The target is a cupin 2 conserved barrel domain-containing protein from Alcanivorax, with this sequence: MALNVTGCSTASHAQHKSAHVTSPDQYRVLLENDQVLVLEMVLEPGESDRPHDHRDETVYFQKGGSLRITLPGGDAMDVTVPDGHVMWHKAWSHQVTNTGSEPVMAIIVEEKP

The starting binder, a nanobody numbered sequentially along its chain: QVQLVESGGGLVQPRGSLRLSCAASGFPFEFMPMSWYRQAPGKEREMVSTIKPFGGSTNYSDSVKGRFTISRDNAKNTVYLHMNSLKPEDTAVYYCNAANRGISPWGQGTQVTVSS

This is the structural model for those sequences.
Amino acid sequence: MALNVTGCSTASHAQHKSAHVTSPDQYRVLLENDQVLVLEMVLEPGESDRPHDHRDETVYFQKGGSLRITLPGGDAMDVTVPDGHVMWHKAWSHQVTNTGSEPVMAIIVEEKP
Amino acid sequence: QVQLVESGGGLVQPRGSLRLSCAASGFPFEFMPMSWYRQAPGKEREMVSTIKPFGGSTNYSDSVKGRFTISRDNAKNTVYLHMNSLKPEDTAVYYCNAANRGISPWGQGTQVTVSS
Repeated sequence: MALNVTGCSTASHAQHKSAHVTSPDQYRVLLENDQVLVLEMVLEPGESDRPHDHRDETVYFQKGGSLRITLPGGDAMDVTVPDGHVMWHKAWSHQVTNTGSEPVMAIIVEEKP
Repeated sequence: QVQLVESGGGLVQPRGSLRLSCAASGFPFEFMPMSWYRQAPGKEREMVSTIKPFGGSTNYSDSVKGRFTISRDNAKNTVYLHMNSLKPEDTAVYYCNAANRGISPWGQGTQVTVSS
């Protein structure tokens, strides 16, 4: 009996790679339900996470710092984020390095579809 | 997709004023230091002004200091250049991008022409 493979897509799909799955040493789950995923991020000085994907997100920087953010095309941006900063960003992918001398700590709330 | 769209250029009399706008998308604009650059015919592109994020400082080239003002609106992902006391030597195509090194691709720019 031949195997049925009718669900196989020939189109390339980028699979969602959540930060806590790719970078469990830097991201841990605080809460997850049908509406949201809440993560705690901690990047120690010099530490890098691995490339990952975020859904639409709100980020509260409990402790800011100096970060290098690298986009999938290879462009990198050096930024400094103040303590207590809150940002919202549409779904995106990146890799982050703490280029500063203090820990960077954030609470991330991702919205589920 | 990074996209940078400059507008607001035109033909203006000496000592006149213009406001340039640059709409940005495809990168986290609110974290980025942003610059205006200009390129006159036969010359290399040069930095005109930079604005740092998070209420940070502004910087100007000596040729425009005191005459131009850079500002940003993070809610609109837009950076502005208010140009006053315009001179013929300000004639150029004006571009915006991230400070230091730009992010590709660059926009088409907006032409500023100061008549004599």

Every structure described here is a computer prediction, and so is every verdict on binding drawn from it; nothing has been measured.

## Trial 1: positions 28, 31, 54 and 101

Pro28→Trp, Phe31→Val, Phe54→Asn and Arg101→Asn together are predicted to weaken binding to the target by a large margin. In the working design, three of these binder residues do real work. Pro28 and Phe31, in the first binding loop (CDR1), sit against the target: Pro28 on Met77 and Trp92, Phe31 in a pocket of Phe61, Ile69, Val79, Val81, His85 and Met87. Phe54, in CDR2, rests on Pro82 and His85, while Arg101, in CDR3, only grazes Ala76. The variant has no reliably predicted placement, so its new contacts cannot be read. One plausible contributor is Asn54, a polar side chain where a greasy one was, but four changes at once cannot be untangled. The working design stays as it was.

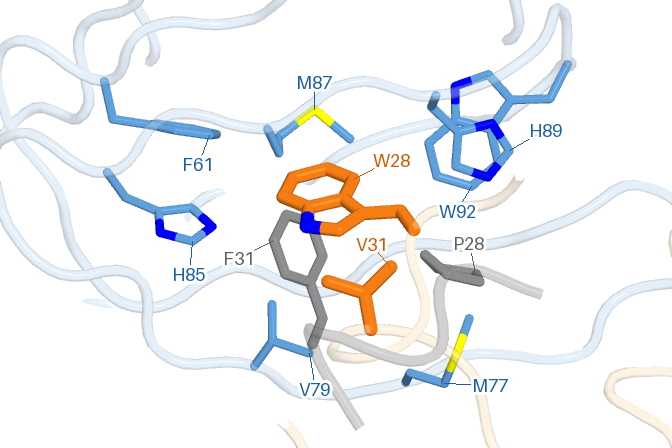
Close-up of Pro28→Trp and Phe31→Val, with the old side chains in gray, the new ones in orange and target residues including Met77, Val79, Met87 and Trp92 in blue. These views use one predicted model apiece and draw its polar contacts as dashes; some don't hold up in repeat predictions, and the text doesn't count them.

## Trial 2: positions 99 and 101

If Ala99→Gly and Arg101→Asn are made, binding to the target is likely to be poorer, by a clear but not extreme step. Both residues are in CDR3. In the working design Ala99 has no lasting contact with the target and Arg101 makes only a glancing one with Ala76. The old contacts therefore don't explain the loss, and the model is too unsure of the variant's position to supply new ones. Neither substitution is kept.

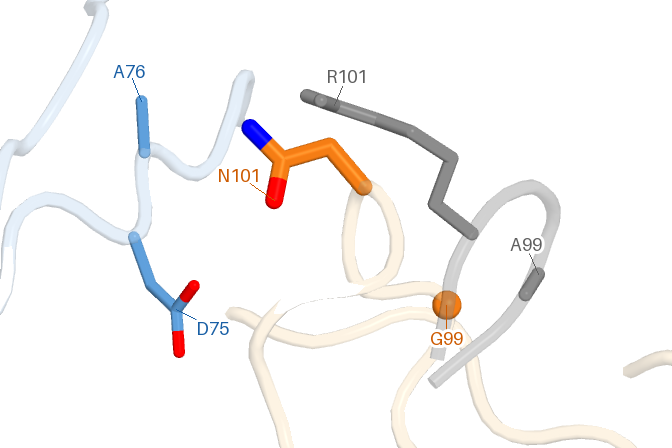
Close-up of Arg101→Asn and Ala99→Gly, the variant laid onto the earlier design's pose, with the target's Asp75 and Ala76.

## Trial 3: positions 30 and 32

With Glu30→Ser and Met32→Leu, the association of this binder with the target seems to deteriorate, and the predicted drop is large. Both positions are in CDR1. Glu30 hydrogen-bonds to the target's His85, and Met32 lies against Met77. Leucine is still non-polar, so Met32→Leu is the milder change on paper. Serine is shorter than glutamate and carries no charge, so it may fail to replace the link to His85; the pair was tried together, though, and no trustworthy pose shows what happens. The working design is unchanged.

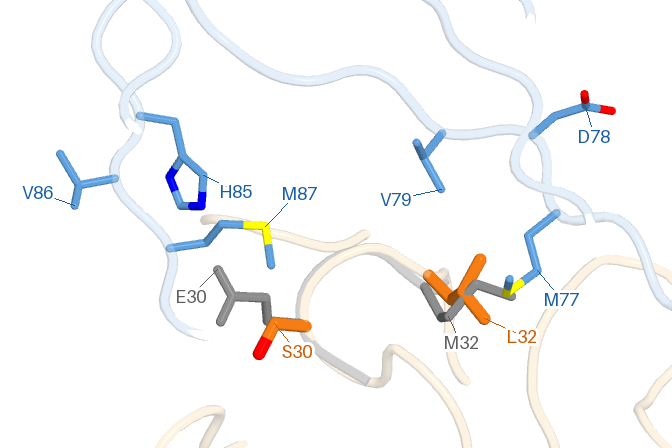
Close-up of Met32→Leu and Glu30→Ser, the variant laid onto the earlier design's pose, with target residues including Met77, Val79 and His85.

## Trial 4: positions 103 and 104

If I had to sum up Ile103→Val and Ser104→Tyr in a word, it'd be worse, and by a wide predicted margin. These CDR3 neighbors each brush the target's Asp75 in the working design. Valine is only slightly smaller than isoleucine, but tyrosine is far bulkier than serine. Crowding around Ser104 is a reasonable suspicion, although the variant's placement is too uncertain to confirm it. Both positions keep their original residues.

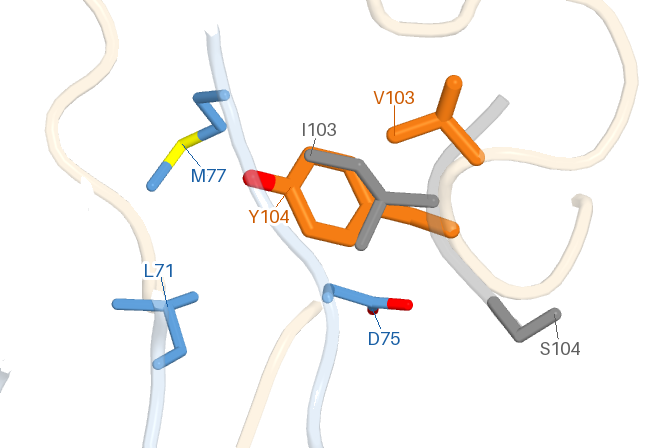
Close-up of Ile103→Val and Ser104→Tyr, the variant laid onto the earlier design's pose, with the target's Leu71, Asp75 and Met77.

## Trial 5: positions 30, 31, 54 and 104

The thing to know about Glu30→Leu, Phe31→Trp, Phe54→Val and Ser104→Lys is that, as modelled, the set greatly weakens the interaction with the target. Glu30 gives up its hydrogen bond to His85, since leucine's side chain cannot form one. Phe31 becomes larger in its pocket, Phe54 becomes smaller over Pro82 and His85, and Ser104 becomes a long, charged residue near Asp75. The lost hydrogen bond is the clearest likely cost, but the others may matter as much. No dependable contacts can be listed for the variant, and nothing is carried forward.

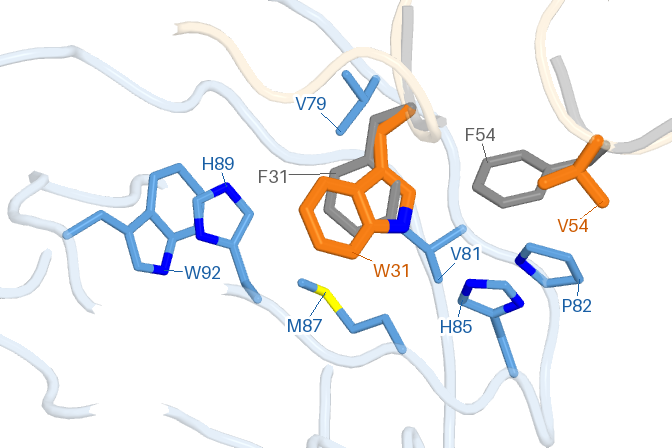
Close-up of Phe31→Trp and Phe54→Val, the variant laid onto the earlier design's pose, with target residues including Val79, Val81, Pro82 and His85.

## Trial 6: positions 28 and 54

Pro28→Met and Phe54→Tyr are predicted to weaken binding to the target substantially. Pro28 touches Met77 and Trp92; Phe54 covers Pro82 and His85. Tyrosine keeps the aromatic ring of phenylalanine and adds a polar hydroxyl, while methionine replaces compact proline with a longer, flexible chain. Either could disturb a close fit, and the trial does not say which does. The prediction gives no firm position for the variant, so the working design stands.

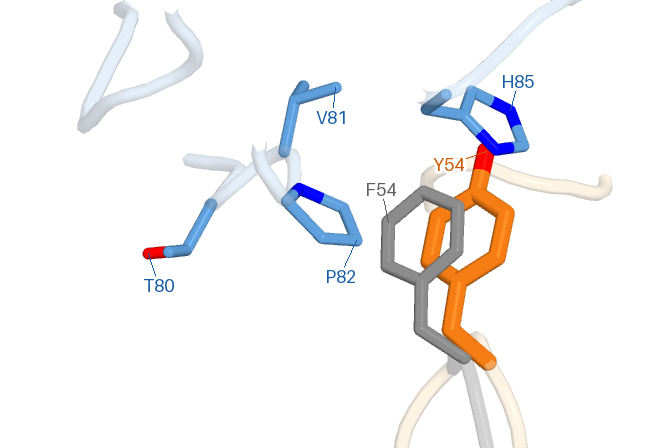
Close-up of Phe54→Tyr, the variant laid onto the earlier design's pose, with the target's Thr80, Val81, Pro82 and His85.

## Trial 7: positions 27 and 28

If Phe27→Tyr and Pro28→Ala are made, binding to the target is likely to be poorer, a plain loss rather than a drastic one. Phe27, at the start of CDR1, makes only slight contact with His89 of the target. Pro28 has more to lose, and alanine, being smaller, probably covers less of Met77 and Trp92. That remains a guess, because the variant's pose is not reliable and the two changes come together. Phe27 and Pro28 both remain.

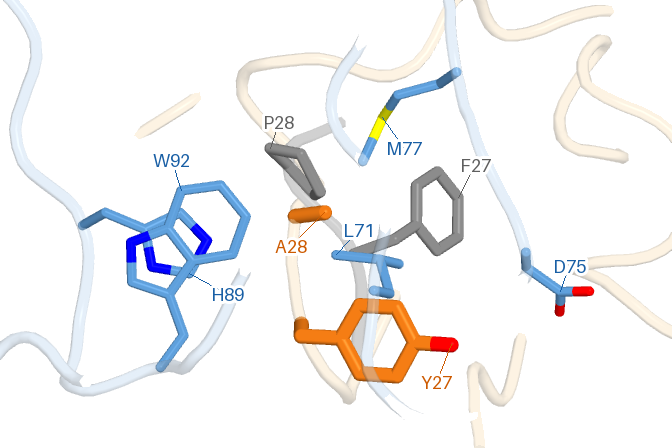
Close-up of Pro28→Ala and Phe27→Tyr, with target residues including Met77, His89 and Trp92.

## Trial 8: positions 28 and 54

With Pro28→His and Phe54→Val, the association of this binder with the target seems to deteriorate, again by a large predicted amount. Histidine brings a polar ring to the spot where Pro28 meets Met77 and Trp92. Valine is non-polar like phenylalanine but smaller and not aromatic, so it probably fills less of the space over Pro82 and His85. The variant's contacts cannot be resolved, nor can the two effects be separated. The working design goes on unaltered.

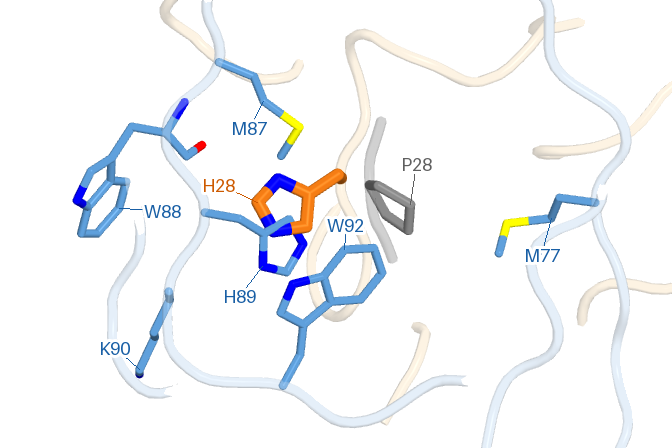
Close-up of Pro28→His, the variant laid onto the earlier design's pose, with target residues including Met77, Met87, His89 and Trp92.

## Trial 9: positions 28 and 30

If I had to sum up Pro28→Thr and Glu30→Asp in a word, it'd be worse, with a large predicted loss. Aspartate makes an instructive comparison: it keeps glutamate's negative charge but is shorter. It may therefore not reach His85 as Glu30 does, which would make length matter as well as charge. Threonine, meanwhile, puts a polar group at the Met77 and Trp92 contact, so the blame cannot be assigned. No settled pose is predicted, and neither substitution is adopted.

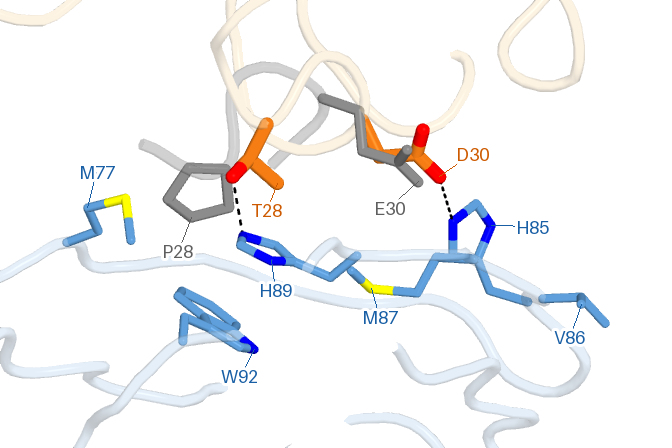
Close-up of Pro28→Thr and Glu30→Asp, with target residues including Met77, His85, Met87 and Trp92.

## Trial 10: positions 28, 30, 31 and 32

The thing to know about Pro28→Trp, Glu30→Ile, Phe31→Trp and Met32→Lys is that the set is predicted to weaken the interaction with the target severely. It rewrites most of the CDR1 contact surface. Two bulky tryptophans arrive, the hydrogen bond from Glu30 to His85 has no replacement in isoleucine, and Met32, which lies on Met77, becomes a charged lysine. Putting that charge against a non-polar neighbor is likely to be unfavorable, though it is one change among four. The model cannot settle the variant on the target, and the original loop is retained.

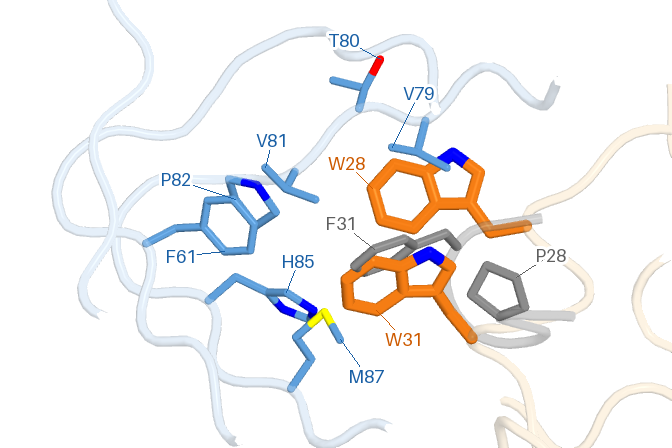
Close-up of Phe31→Trp and Pro28→Trp, with target residues including Phe61, Val79, Val81 and Met87.

## Trial 11: positions 28 and 30

Pro28→Ile and Glu30→Ser are predicted to weaken binding to the target by a large margin. Isoleucine stays non-polar at the Met77 and Trp92 contact, so greasiness alone does not seem enough to rescue the pair. Serine again removes the longer, charged side chain that bonds to His85, which may account for part of the loss. With no dependable pose for the variant, the shares stay unknown. Pro28 and Glu30 are kept.

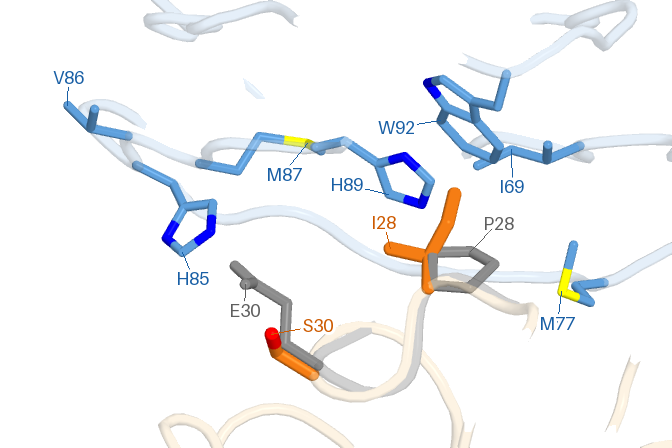
Close-up of Pro28→Ile and Glu30→Ser, the variant laid onto the earlier design's pose, with target residues including Met77, His85, His89 and Trp92.

## Trial 12: positions 30, 31, 54 and 101

If Glu30→Arg, Phe31→Ser, Phe54→Tyr and Arg101→Phe are made, binding to the target is likely to be much poorer. Arginine reverses the charge at position 30, opposite His85. Phe31 shrinks to a small polar serine in a pocket lined by Ile69, Val79, Val81 and Met87, a poor match that probably contributes. Phe54 gains a hydroxyl, and Arg101 becomes non-polar beside Ala76. The variant's position is unclear, and the working design is left alone.

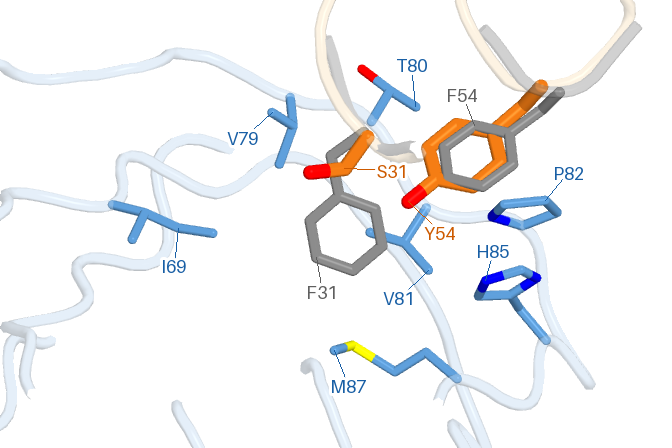
Close-up of Phe31→Ser and Phe54→Tyr, the variant laid onto the earlier design's pose, with target residues including Ile69, Val79, Val81 and Pro82.

## Trial 13: positions 28 and 32

With Pro28→Trp and Met32→Leu, the association of this binder with the target seems to deteriorate, by a plain but not extreme predicted step. Both original residues touch Met77, and Pro28 also reaches Trp92. Both replacements are non-polar, so polarity is not the issue. Tryptophan's much greater size may be, but leucine was changed in alongside it and no clear pose separates them. Neither goes forward.

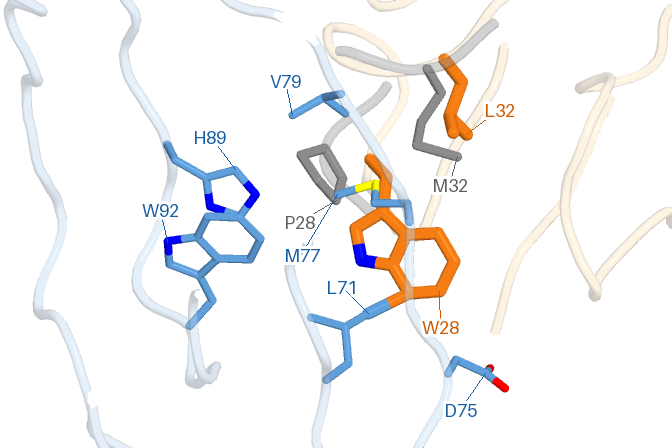
Close-up of Pro28→Trp and Met32→Leu, with target residues including Met77, Val79, His89 and Trp92.

## Trial 14: positions 101 and 103

If I had to sum up Arg101→Phe and Ile103→Val in a word, it'd be worse, and the predicted fall is large. In the working design these CDR3 residues make only faint contact, Arg101 with Ala76 and Ile103 with Asp75. Phenylalanine swaps a polar, charged side chain for a greasy one close to acidic Asp75, which may suit this area badly. The contacts are too thin to prove it, and the variant offers no readable ones. The working design is still the starting one.

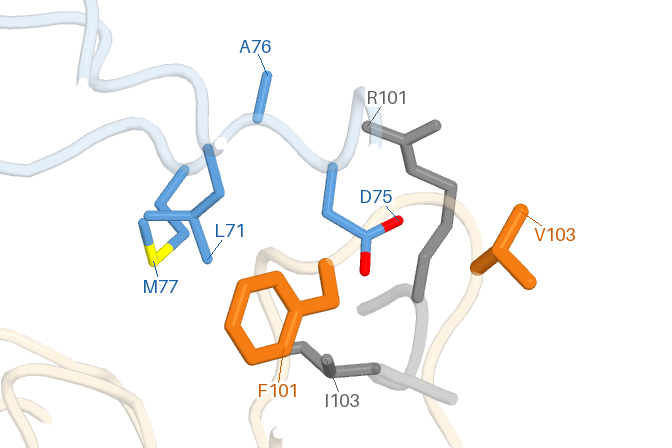
Close-up of Arg101→Phe and Ile103→Val, the variant laid onto the earlier design's pose, with the target's Leu71, Asp75, Ala76 and Met77.

## Trial 15: positions 31, 99, 101 and 103

The thing to know about Phe31→Ile, Ala99→Gly, Arg101→Asn and Ile103→Arg is that, as predicted, the set greatly strengthens the interaction with the target. Ile31 keeps a narrower non-polar contact, with Val79, Val81 and Met87. Asn101's side chain now hydrogen-bonds to the backbone of Ala76, where Arg101 only grazed it. Gly99 lightly touches Met77 and Asp78, while Arg103 has no lasting contact. Nearby, Pro28 leaves Met77 for Met87 and His89, and Glu30 also lies against His85. The new polar link may help, yet Gly99 and Asn101 did worse as a pair in trial 2, so their effect seems to depend on Ile31, Arg103 or both. All four substitutions enter the working design.

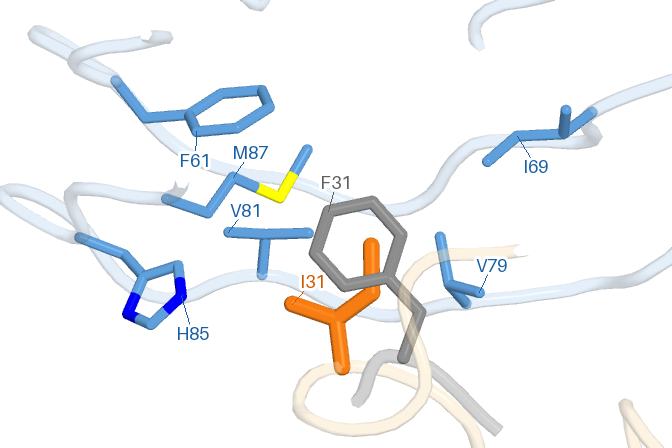
Close-up of Phe31→Ile, with target residues including Phe61, Ile69, Val79, Val81 and Met87.

## Trial 16: positions 32 and 102

Met32→Val and Gly102→Pro are predicted to strengthen binding to the target, again by a large margin. Val32 touches Met77 and Val79, just as Met32 does in the working design, and position 102 has no lasting contact before or after. The visible changes are in neighboring CDR3 residues. Gly99 gains a backbone-to-backbone hydrogen bond with Asp78. Asn101 gives up its bond to Ala76's backbone, but now lies against Ala76 and hydrogen-bonds to Asp78; Ser104 loses a hydrogen bond to Asp75. Proline is stiffer than glycine and may favor this loop shape, but the pair cannot be split. Both substitutions join the four from trial 15.

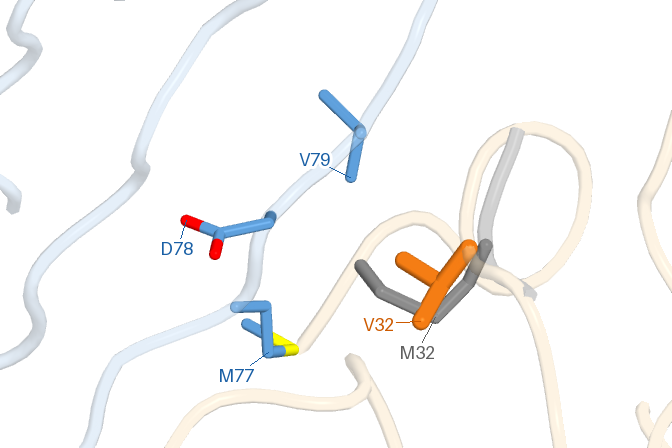
Close-up of Met32→Val, with the target's Met77, Asp78 and Val79.

## The best design

The design from trial 16 is the best overall, predicted to bind far better than the starting one, with a confidently modelled interface. It carries Phe31→Ile, Met32→Val, Ala99→Gly, Arg101→Asn, Gly102→Pro and Ile103→Arg: QVQLVESGGGLVQPRGSLRLSCAASGFPFEIVPMSWYRQAPGKEREMVSTIKPFGGSTNYSDSVKGRFTISRDNAKNTVYLHMNSLKPEDTAVYYCNAGNNPRSPWGQGTQVTVSS

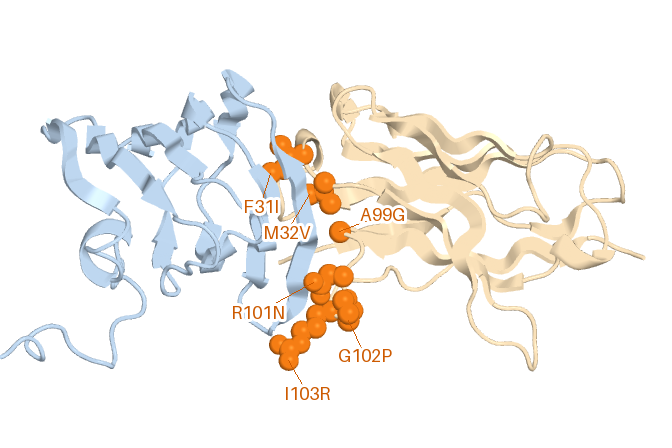
The whole final complex, with the target in pale blue, the binder in pale orange and the side chains that differ from the start as orange spheres.

## What this target wants from a binder

The predictions favor a compact, mostly non-polar CDR1 with one acidic residue in it. Position 31 faces Val79, Val81 and Met87, and isoleucine serves there in the best design. Tryptophan and serine appear only in losing sets, as does valine, so a mid-sized greasy residue looks sensible but is not proven. Position 32 needs a non-polar side chain for Met77 and Val79. Valine works in the final combination; leucine and lysine were never seen to succeed.

Pro28 and Glu30 are best left alone. Every set that replaced Pro28 did worse, whether the newcomer was larger, smaller, polar or greasy. Every set that replaced Glu30 did too, including the one with the shorter acid, aspartate. That fits a need for both the charge and the length of glutamate opposite His85, though neither position was ever tested by itself. The same caution applies to Phe54, which covers Val81, Pro82 and His85 in the final model: asparagine, valine and tyrosine all came with losses, so a ring without a polar group looks safest.

CDR3 works mainly through hydrogen bonds along Ala76 and Asp78. Gly99, Arg103 and Ser104 use their backbones, and Ser104's side chain also bonds to Ala76's backbone. Asn101 offers a small polar side chain to Asp78, whereas phenylalanine there appeared only in failures. At position 104, small serine is favored over tyrosine or lysine.

The broadest lesson is about context. Gly99 and Asn101 are predicted to hurt the starting design, yet both belong to the best one. In this loop, substitutions are better judged in combination than by adding up their separate effects.